Researcher: The target is a DUF4160 domain-containing protein from Flavobacteriia.

Target sequence: MPKIAIYKFLTFFIFAYDALNEPPHLHIVKEKGNRQRSAKIWLETFKVAEKGTLNEKELNQAISLIKKNQIILIDSFNKVKNGQKITTIKLK

Starting nanobody, numbered sequentially: DVQLQESGGGLVQAGGSLRLSCAASGSSLTNYLVGWWRQAPGKEREFVARIDRDGNIDLADSVKGRFTISIDSAENTLALQMNRLKPEDTAVYYCFAYNGTLYWGQGTQVTVSS

Predicted starting complex, target first:
Amino acid sequence: MPKIAIYKFLTFFIFAYDALNEPPHLHIVKEKGNRQRSAKIWLETFKVAEKGTLNEKELNQAISLIKKNQIILIDSFNKVKNGQKITTIKLK
Amino acid sequence: DVQLQESGGGLVQAGGSLRLSCAASGSSLTNYLVGWWRQAPGKEREFVARIDRDGNIDLADSVKGRFTISIDSAENTLALQMNRLKPEDTAVYYCFAYNGTLYWGQGTQVTVSS
Repeated sequence: MPKIAIYKFLTFFIFAYDALNEPPHLHIVKEKGNRQRSAKIWLETFKVAEKGTLNEKELNQAISLIKKNQIILIDSFNKVKNGQKITTIKLK
Repeated sequence: DVQLQESGGGLVQAGGSLRLSCAASGSSLTNYLVGWWRQAPGKEREFVARIDRDGNIDLADSVKGRFTISIDSAENTLALQMNRLKPEDTAVYYCFAYNGTLYWGQGTQVTVSS
């Protein structure tokens, strides 16, 4: 499960098999969290598909980071979709 | 497919204004999520502004109130009006267009002197 980005206690990742069939999105967990209970946010619209274990503050932080970094996150998603190697992005 | 070419960069004194243009060919910009990113020397690229397909505009906090983004659909150009420029605005500015595929221009240099 490729790790796309990190920010403090948040890890942004995807399930590679989902990348083949879905619009650009990211799953988000808290550090060491259960990836099967992740949040899911669409990169093109910023809509929250699943809240996972994130509270409202954490979801808003994730949305803010995604908005600031939208295009480079989409680029990384597409690289994984196309079987290309990526470097995990340290978000700011 | 769309091809993007930036223009309008240059040297300007702090407090001045510049207008960047991004001319598009091959497809109408109104079919794309479009915007601008910039990269200062030795720094990572950062978001500046975008317009989505519905016309919603987002600007980076650092440029709100100073920069304006717009599309001229008749000329098929994306513009960035930059007012009250600061030395920290010095960067190469890149336009982009996205419709499932991401297209970048080659960039235009903006240098703001004090």

Modeller: Every structure and binding outcome we discuss is a computed prediction, not a measurement.

Researcher: The binder's Leu33, in CDR1, only grazes the target's Gln70 and Ile71. What does Leu33 to Asn do?

Modeller: It is expected to hurt badly, and the model can no longer place the binder reliably. Despite its light contact, leucine may supply nonpolar cover that a small amide cannot. The starting design remains the parent.

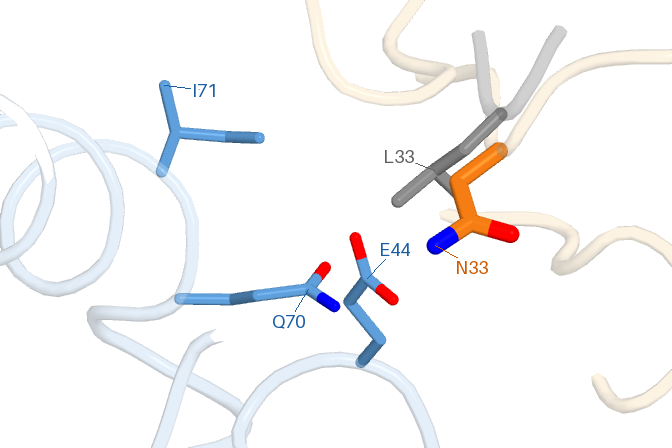
Leu33 to Asn, with the old side chain gray, the new one orange, and the target's Glu44, Gln70 and Ile71 blue. Here and below, any dashes link polar atoms that lie close in one sampled model; a bond that most other predictions lack is treated as absent in the text.

Researcher: In CDR3, Tyr98 hydrogen-bonds to the target's Glu44 and lies against both it and Ile74. What about Tyr98 to Ile?

Modeller: That is predicted to strengthen binding, so this design becomes the parent. Ile98 keeps the packing without the hydrogen bond, and the binder shifts. Its Arg53 forms a salt bridge with target Glu44, its Gly100 backbone hydrogen-bonds to that residue, and its own Glu44 pairs with target Lys92. Framework residues Trp37 and Trp104 lose some contacts. The compact side chain probably lets the binder settle differently.

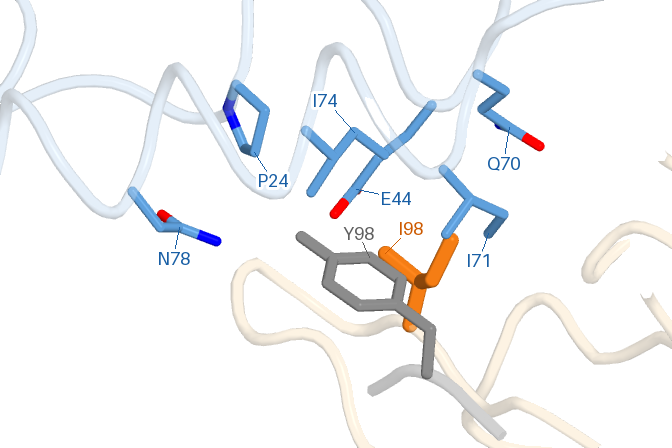
Tyr98 to Ile, with target residues including Glu44, Ile71 and Ile74.

Researcher: Leu33 now rests against the target's Gln70. How does Leu33 to Phe fare?

Modeller: Predicted binding is essentially unchanged, and the parent stays. The ring reaches the target's Glu44 and Thr45, but binder Arg53 loses its salt bridge, so gain and loss may cancel.

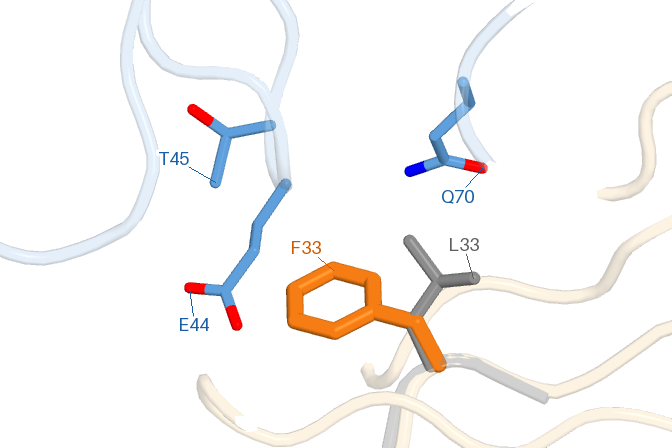
Leu33 to Phe, with the target's Glu44, Thr45 and Gln70.

Researcher: Take Leu33 to His, Arg50 to Asp and Gly100 to Glu together. On the target, Leu33 touches Gln70, and Gly100's backbone bonds to Glu44 and Asn78. Arg50, in CDR2, lies against Phe46 and Lys67 and hydrogen-bonds to Gln70 and the Lys67 backbone.

Modeller: This design is far less likely to bind, by the model, and has no dependable docking position. Losing the arginine could be responsible, as could putting an acid near the target's Glu44, but the combination cannot separate the causes.

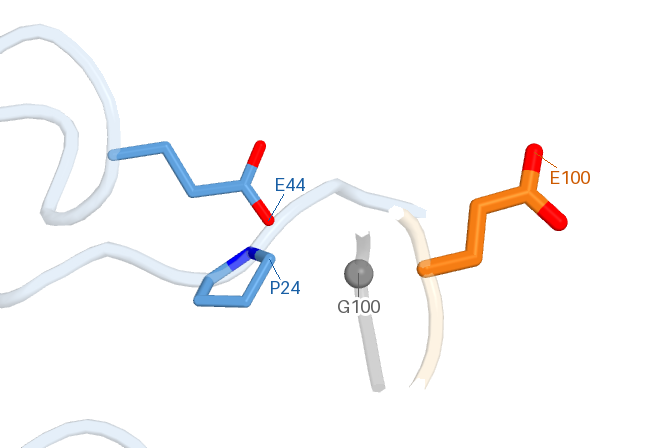
Gly100 to Glu, overlaid on the parent's pose, with the target's Pro24 and Glu44.

Researcher: Leu102, in CDR3, contacts the target's Ile71. And Leu102 to Ile?

Modeller: It is about as good a predicted binder, so we keep Leu. Ile102 touches the target's Ile74 and Asp75 as well as Ile71, but similar size and greasiness seem to matter more here than the branching.

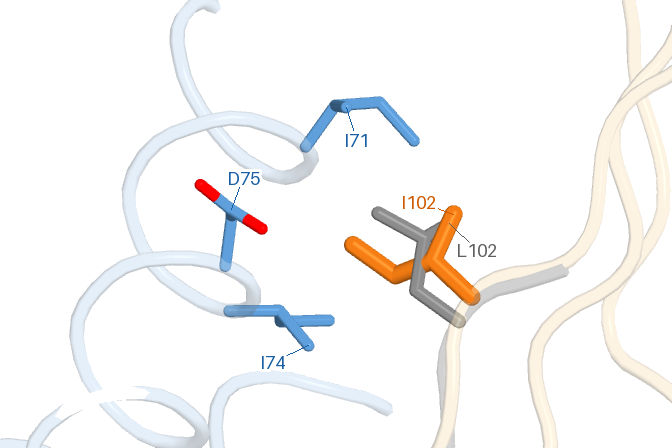
Leu102 to Ile, with the target's Ile71, Ile74 and Asp75.

Researcher: What about Arg50 to Glu alone, at the residue that engages the target's Phe46, Lys67 and Gln70?

Modeller: The design is predicted to bind much more weakly, with no settled pose. Arginine offers a long, flat surface for packing and donates hydrogen bonds. Glutamate is shorter and cannot donate to a backbone carbonyl, which likely explains the drop.

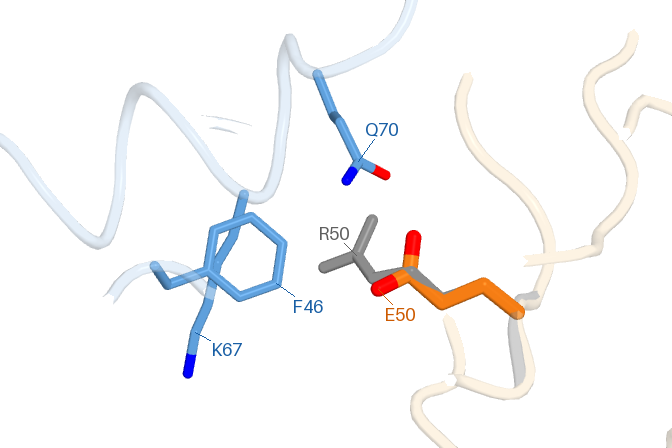
Arg50 to Glu, overlaid on the parent's pose, with the target's Phe46, Lys67 and Gln70.

Researcher: Ile98 sits against the target's Glu44 and Ile74. What happens with Ile98 to Phe?

Modeller: It is a far poorer predicted binder, and its placement becomes uncertain. A rigid ring may fit this spot less well than isoleucine, and it lacks the hydroxyl that let the original tyrosine bond to the target.

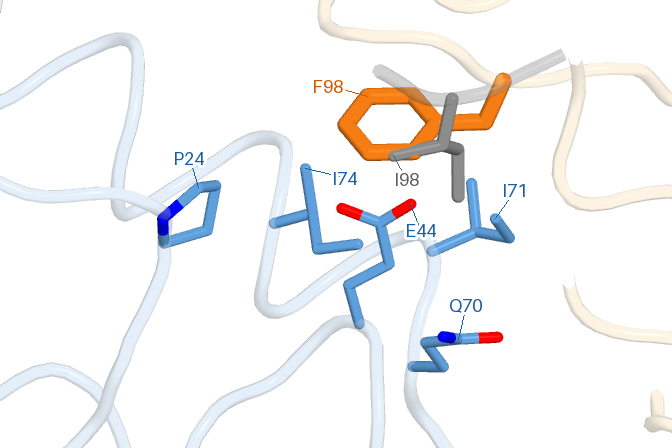
Ile98 to Phe, with target residues including Glu44, Ile71 and Ile74.

Researcher: Gly100, in CDR3, uses its backbone to bond to the target's Glu44 and Asn78. How about Gly100 to Asn?

Modeller: It is expected to help, and we carry it forward. Asn100 itself only brushes the target's Asn78. Elsewhere, binder Trp37 regains target Ile72, Arg50 rests against Gln70, and Ile98 trades Glu44 for Ile71. The benefit may be indirect, with a less flexible residue reshaping the loop.

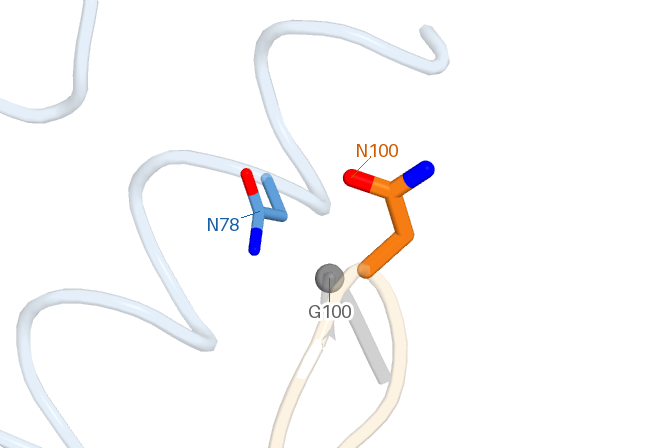
Gly100 to Asn, with the earlier binder overlaid on the new pose beside the target's Asn78.

Researcher: In this parent, Leu33 lightly touches the target's Gln70, Ile71 and Ile74. What does Leu33 to Phe do here?

Modeller: It is predicted to weaken binding sharply, leaving no trustworthy pose. The same mutation is neutral in the previous parent, so room for the ring apparently depends on its surroundings.

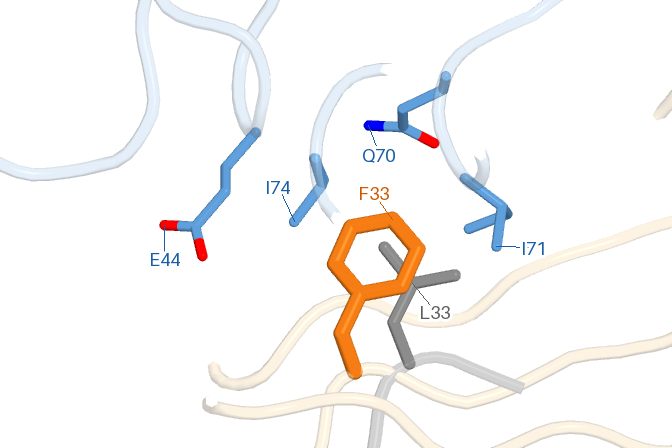
Leu33 to Phe, with the target's Glu44, Gln70, Ile71 and Ile74.

Researcher: Arg50 lies against the target's Phe46 and Gln70, bonding to Gln70 and the Lys67 backbone. And Arg50 to Asp on its own?

Modeller: That is expected to hurt greatly, and the model cannot settle on a complex. Aspartate, like glutamate, presumably lacks the reach and hydrogen-bond donors this site uses.

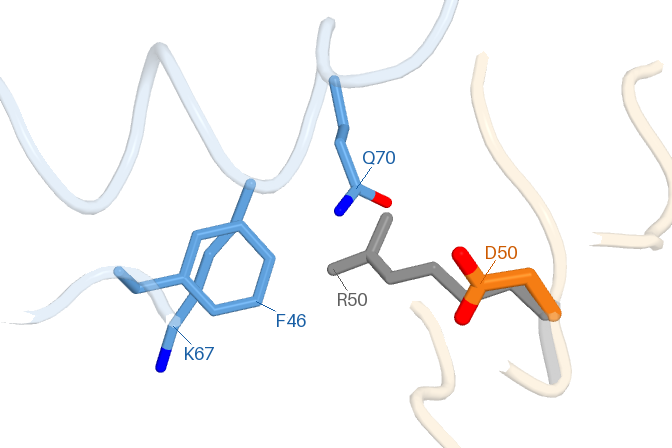
Arg50 to Asp, overlaid on the parent's pose, with the target's Phe46, Lys67 and Gln70.

Researcher: Ile98 now covers the target's Ile71, Ile74 and Asp75. What about Ile98 to Thr?

Modeller: By the model, the design is much less likely to bind, and its position is unresolved. Threonine branches like isoleucine but is smaller and polar, so it probably covers the two target isoleucines poorly.

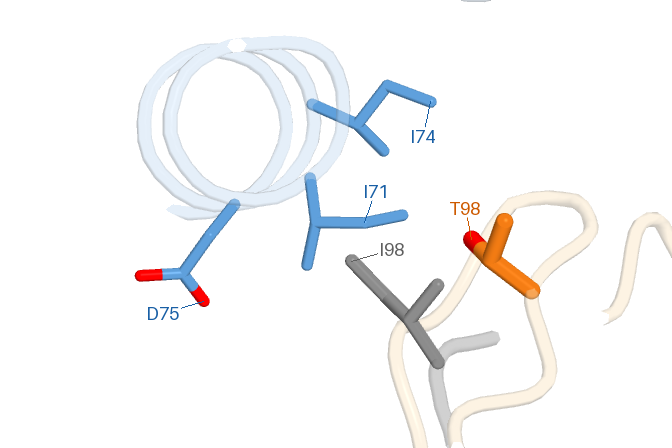
Ile98 to Thr, with the target's Ile71, Ile74 and Asp75.

Researcher: Consider Leu33 to Phe, Asn56 to Ser and Phe96 to Pro together. Leu33 skims the target's Gln70, Ile71 and Ile74, Asn56 in CDR2 has no lasting contact, and Phe96 at the base of CDR3 touches Ile71.

Modeller: This design is predicted to bind more tightly and becomes the parent. Phe33 lies against the target's Glu44, Gln70 and Ile74, Pro96 keeps Ile71, and Ser56 makes no stable contact. Binder Asp58 meets target Lys67, and Asp61 forms a salt bridge with Lys68. Trp37 loses Ile71, while Arg50 gives up its backbone bond and its packing against Gln70.

Since Phe33 alone hurts in the same parent, its companions evidently change the setting. Removing the ring at 96 may make room for one at 33, but no mutation can take the credit alone.

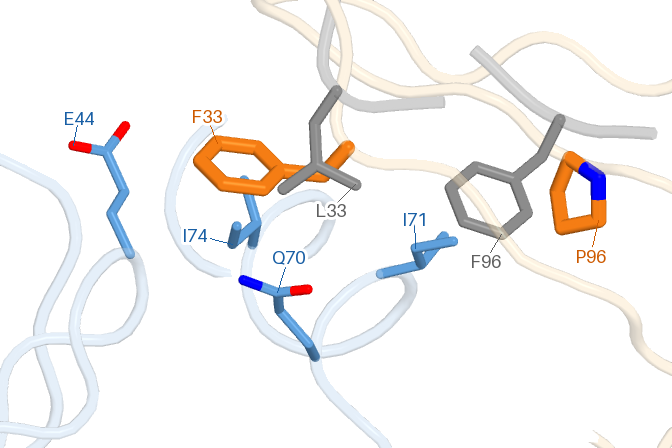
Leu33 to Phe and Phe96 to Pro, with the target's Glu44, Gln70, Ile71 and Ile74.

Researcher: What about Phe33 to Asn, Ile98 to Tyr and Asn99 to Arg? On the target, Phe33 touches Glu44, Gln70 and Ile74, Ile98 touches Ile71, Ile74 and Asp75, and Asn99 in CDR3 bonds to Asn78 through its backbone.

Modeller: Together they are predicted to weaken binding severely, and no reliable complex emerges. Both side chains covering the target's Ile74 change at once, a plausible cause, though Arg99's part is unknown.

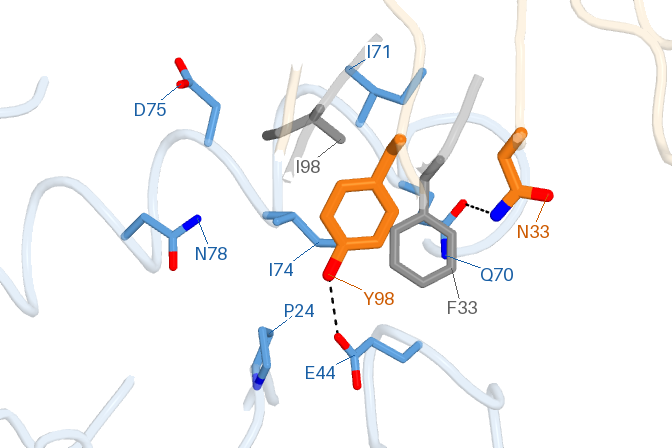
Ile98 to Tyr and Phe33 to Asn, with target residues including Glu44, Gln70, Ile71 and Ile74.

Researcher: And Phe33 to Asn alone, replacing the ring against the target's Glu44, Gln70 and Ile74?

Modeller: That makes a much poorer predicted binder, with no clear placement. As in the starting design, asparagine seems too small and polar for this position.

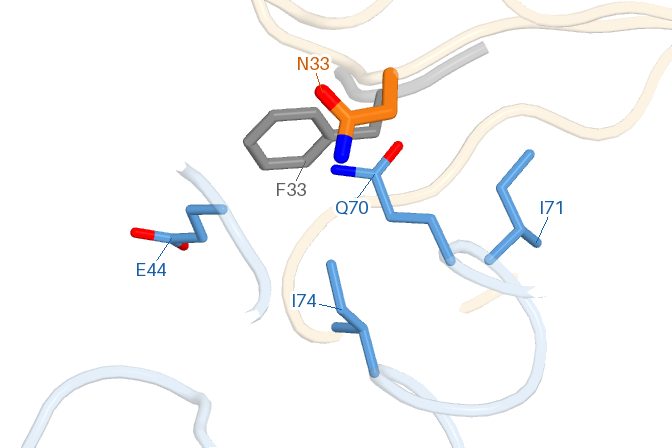
Phe33 to Asn, overlaid on the parent's pose, with the target's Glu44, Gln70, Ile71 and Ile74.

Researcher: How does Ile98 to Tyr fare alone, where the isoleucine meets the target's Ile71, Ile74 and Asp75?

Modeller: It is predicted to bind far more weakly, though it still docks. Tyr98 keeps Ile74 and Asp75 and hydrogen-bonds to target Asn78, but loses Ile71. Binder Pro96 also loses Ile71, and the backbones of Asn99 and Asn100 lose their bonds to Asn78. The ring probably pushes the loop away, costing more than its new bond repays.

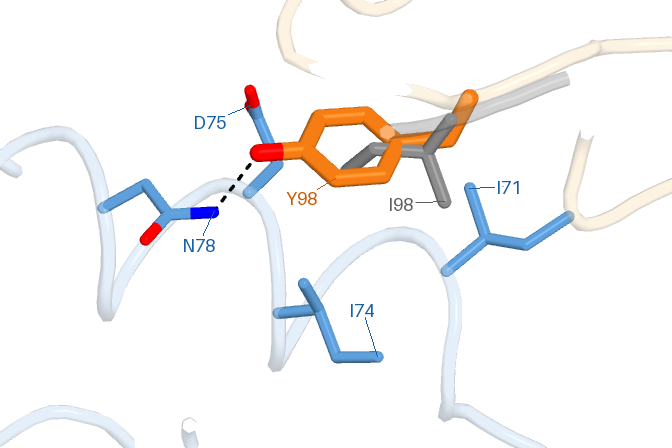
Ile98 to Tyr, with the target's Ile71, Ile74, Asp75 and Asn78.

Researcher: Leu102 rests on the target's Ile71 and Asp75. What does Leu102 to Ala do?

Modeller: It is expected to hurt considerably, and the pose becomes unreliable. A lone methyl group is probably too short to cover Ile71.

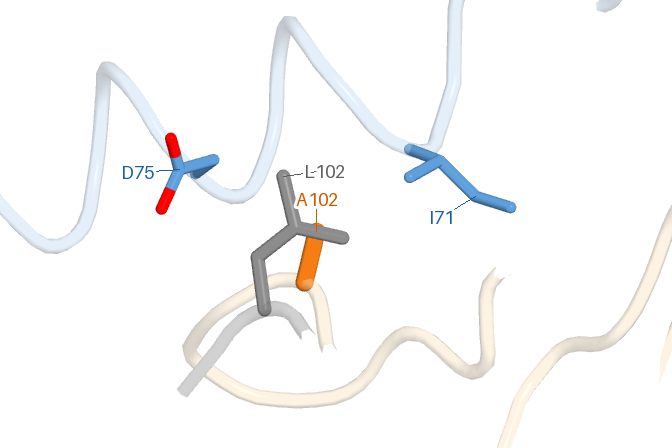
Leu102 to Ala, overlaid on the parent's pose, with the target's Ile71 and Asp75.

Researcher: And Leu102 to Phe, against that same Ile71 and Asp75?

Modeller: The model finds it far less likely to bind and cannot place it with confidence. The ring may crowd the target helix. With isoleucine tolerated earlier, this looks like a site for a medium aliphatic side chain.

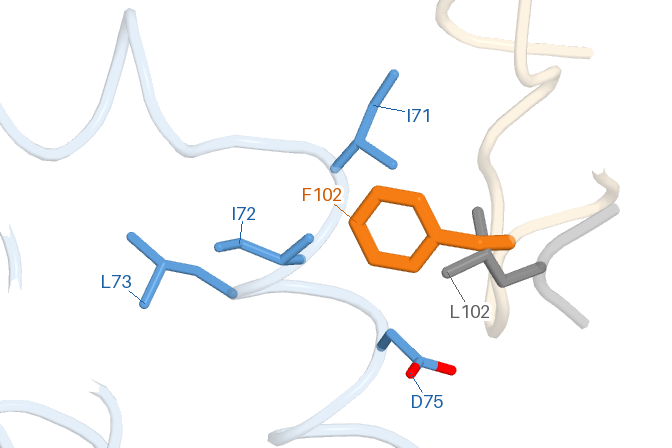
Leu102 to Phe, overlaid on the parent's pose, with the target's Ile71, Ile72, Leu73 and Asp75.

Researcher: Pro96 touches the target's Ile71. What about Pro96 to Tyr?

Modeller: It is predicted to weaken binding greatly, with no convincing pose. Earlier parents carry phenylalanine here, so bulk alone is an incomplete explanation. Tyrosine may compete for space with Phe33, or its hydroxyl may suit the nonpolar contact poorly.

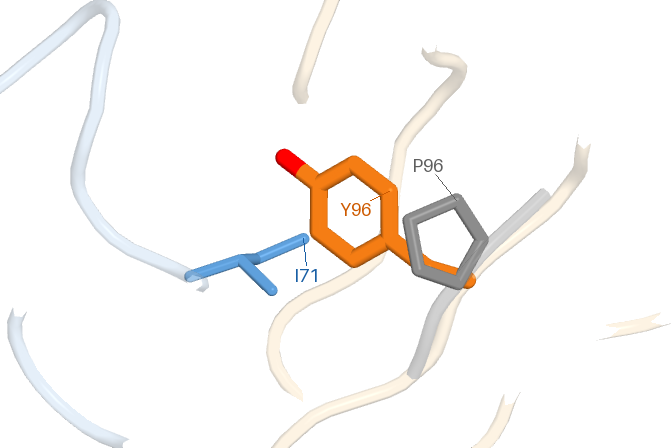
Pro96 to Tyr, overlaid on the parent's pose, with the target's Ile71.

Researcher: Which design comes out best overall?

Modeller: The one combining Tyr98 to Ile, Gly100 to Asn, Leu33 to Phe, Asn56 to Ser and Phe96 to Pro. It is a far better predicted binder than the start, with a confidently modelled interface.

Its sequence: DVQLQESGGGLVQAGGSLRLSCAASGSSLTNYFVGWWRQAPGKEREFVARIDRDGSIDLADSVKGRFTISIDSAENTLALQMNRLKPEDTAVYYCPAINNTLYWGQGTQVTVSS

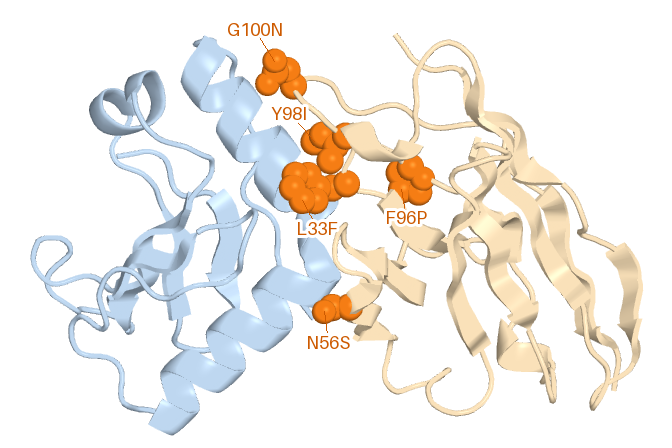
The whole final complex, with the target pale blue, the binder pale orange and the side chains that differ from the start as orange spheres.

Researcher: What does this target want from a binder?

Modeller: The predictions favor close nonpolar cover over the target's helical Ile71 and Ile74. That means isoleucine at binder position 98, leucine or isoleucine at 102, and a hydrophobic residue at 33, with Phe33 favored in the company of Pro96 and Ser56.

Around that core, they favor Arg50 against the target's Phe46, Lys67 and Gln70, and Asn over Gly at 100, where the backbone joins Asn99's in bonding to target Asn78. Binder Trp37 covers target Asn69 and Ile72, while Phe47, Asp58 and Asp61 meet Lys67 or Lys68, though none of these binder residues is varied here.

They argue against acids at 50, asparagine at 33, rings or threonine at 98, alanine or phenylalanine at 102, and tyrosine at 96. A large side chain needs judging alongside its neighbors, since the same ring can be tolerated in one parent and costly in another.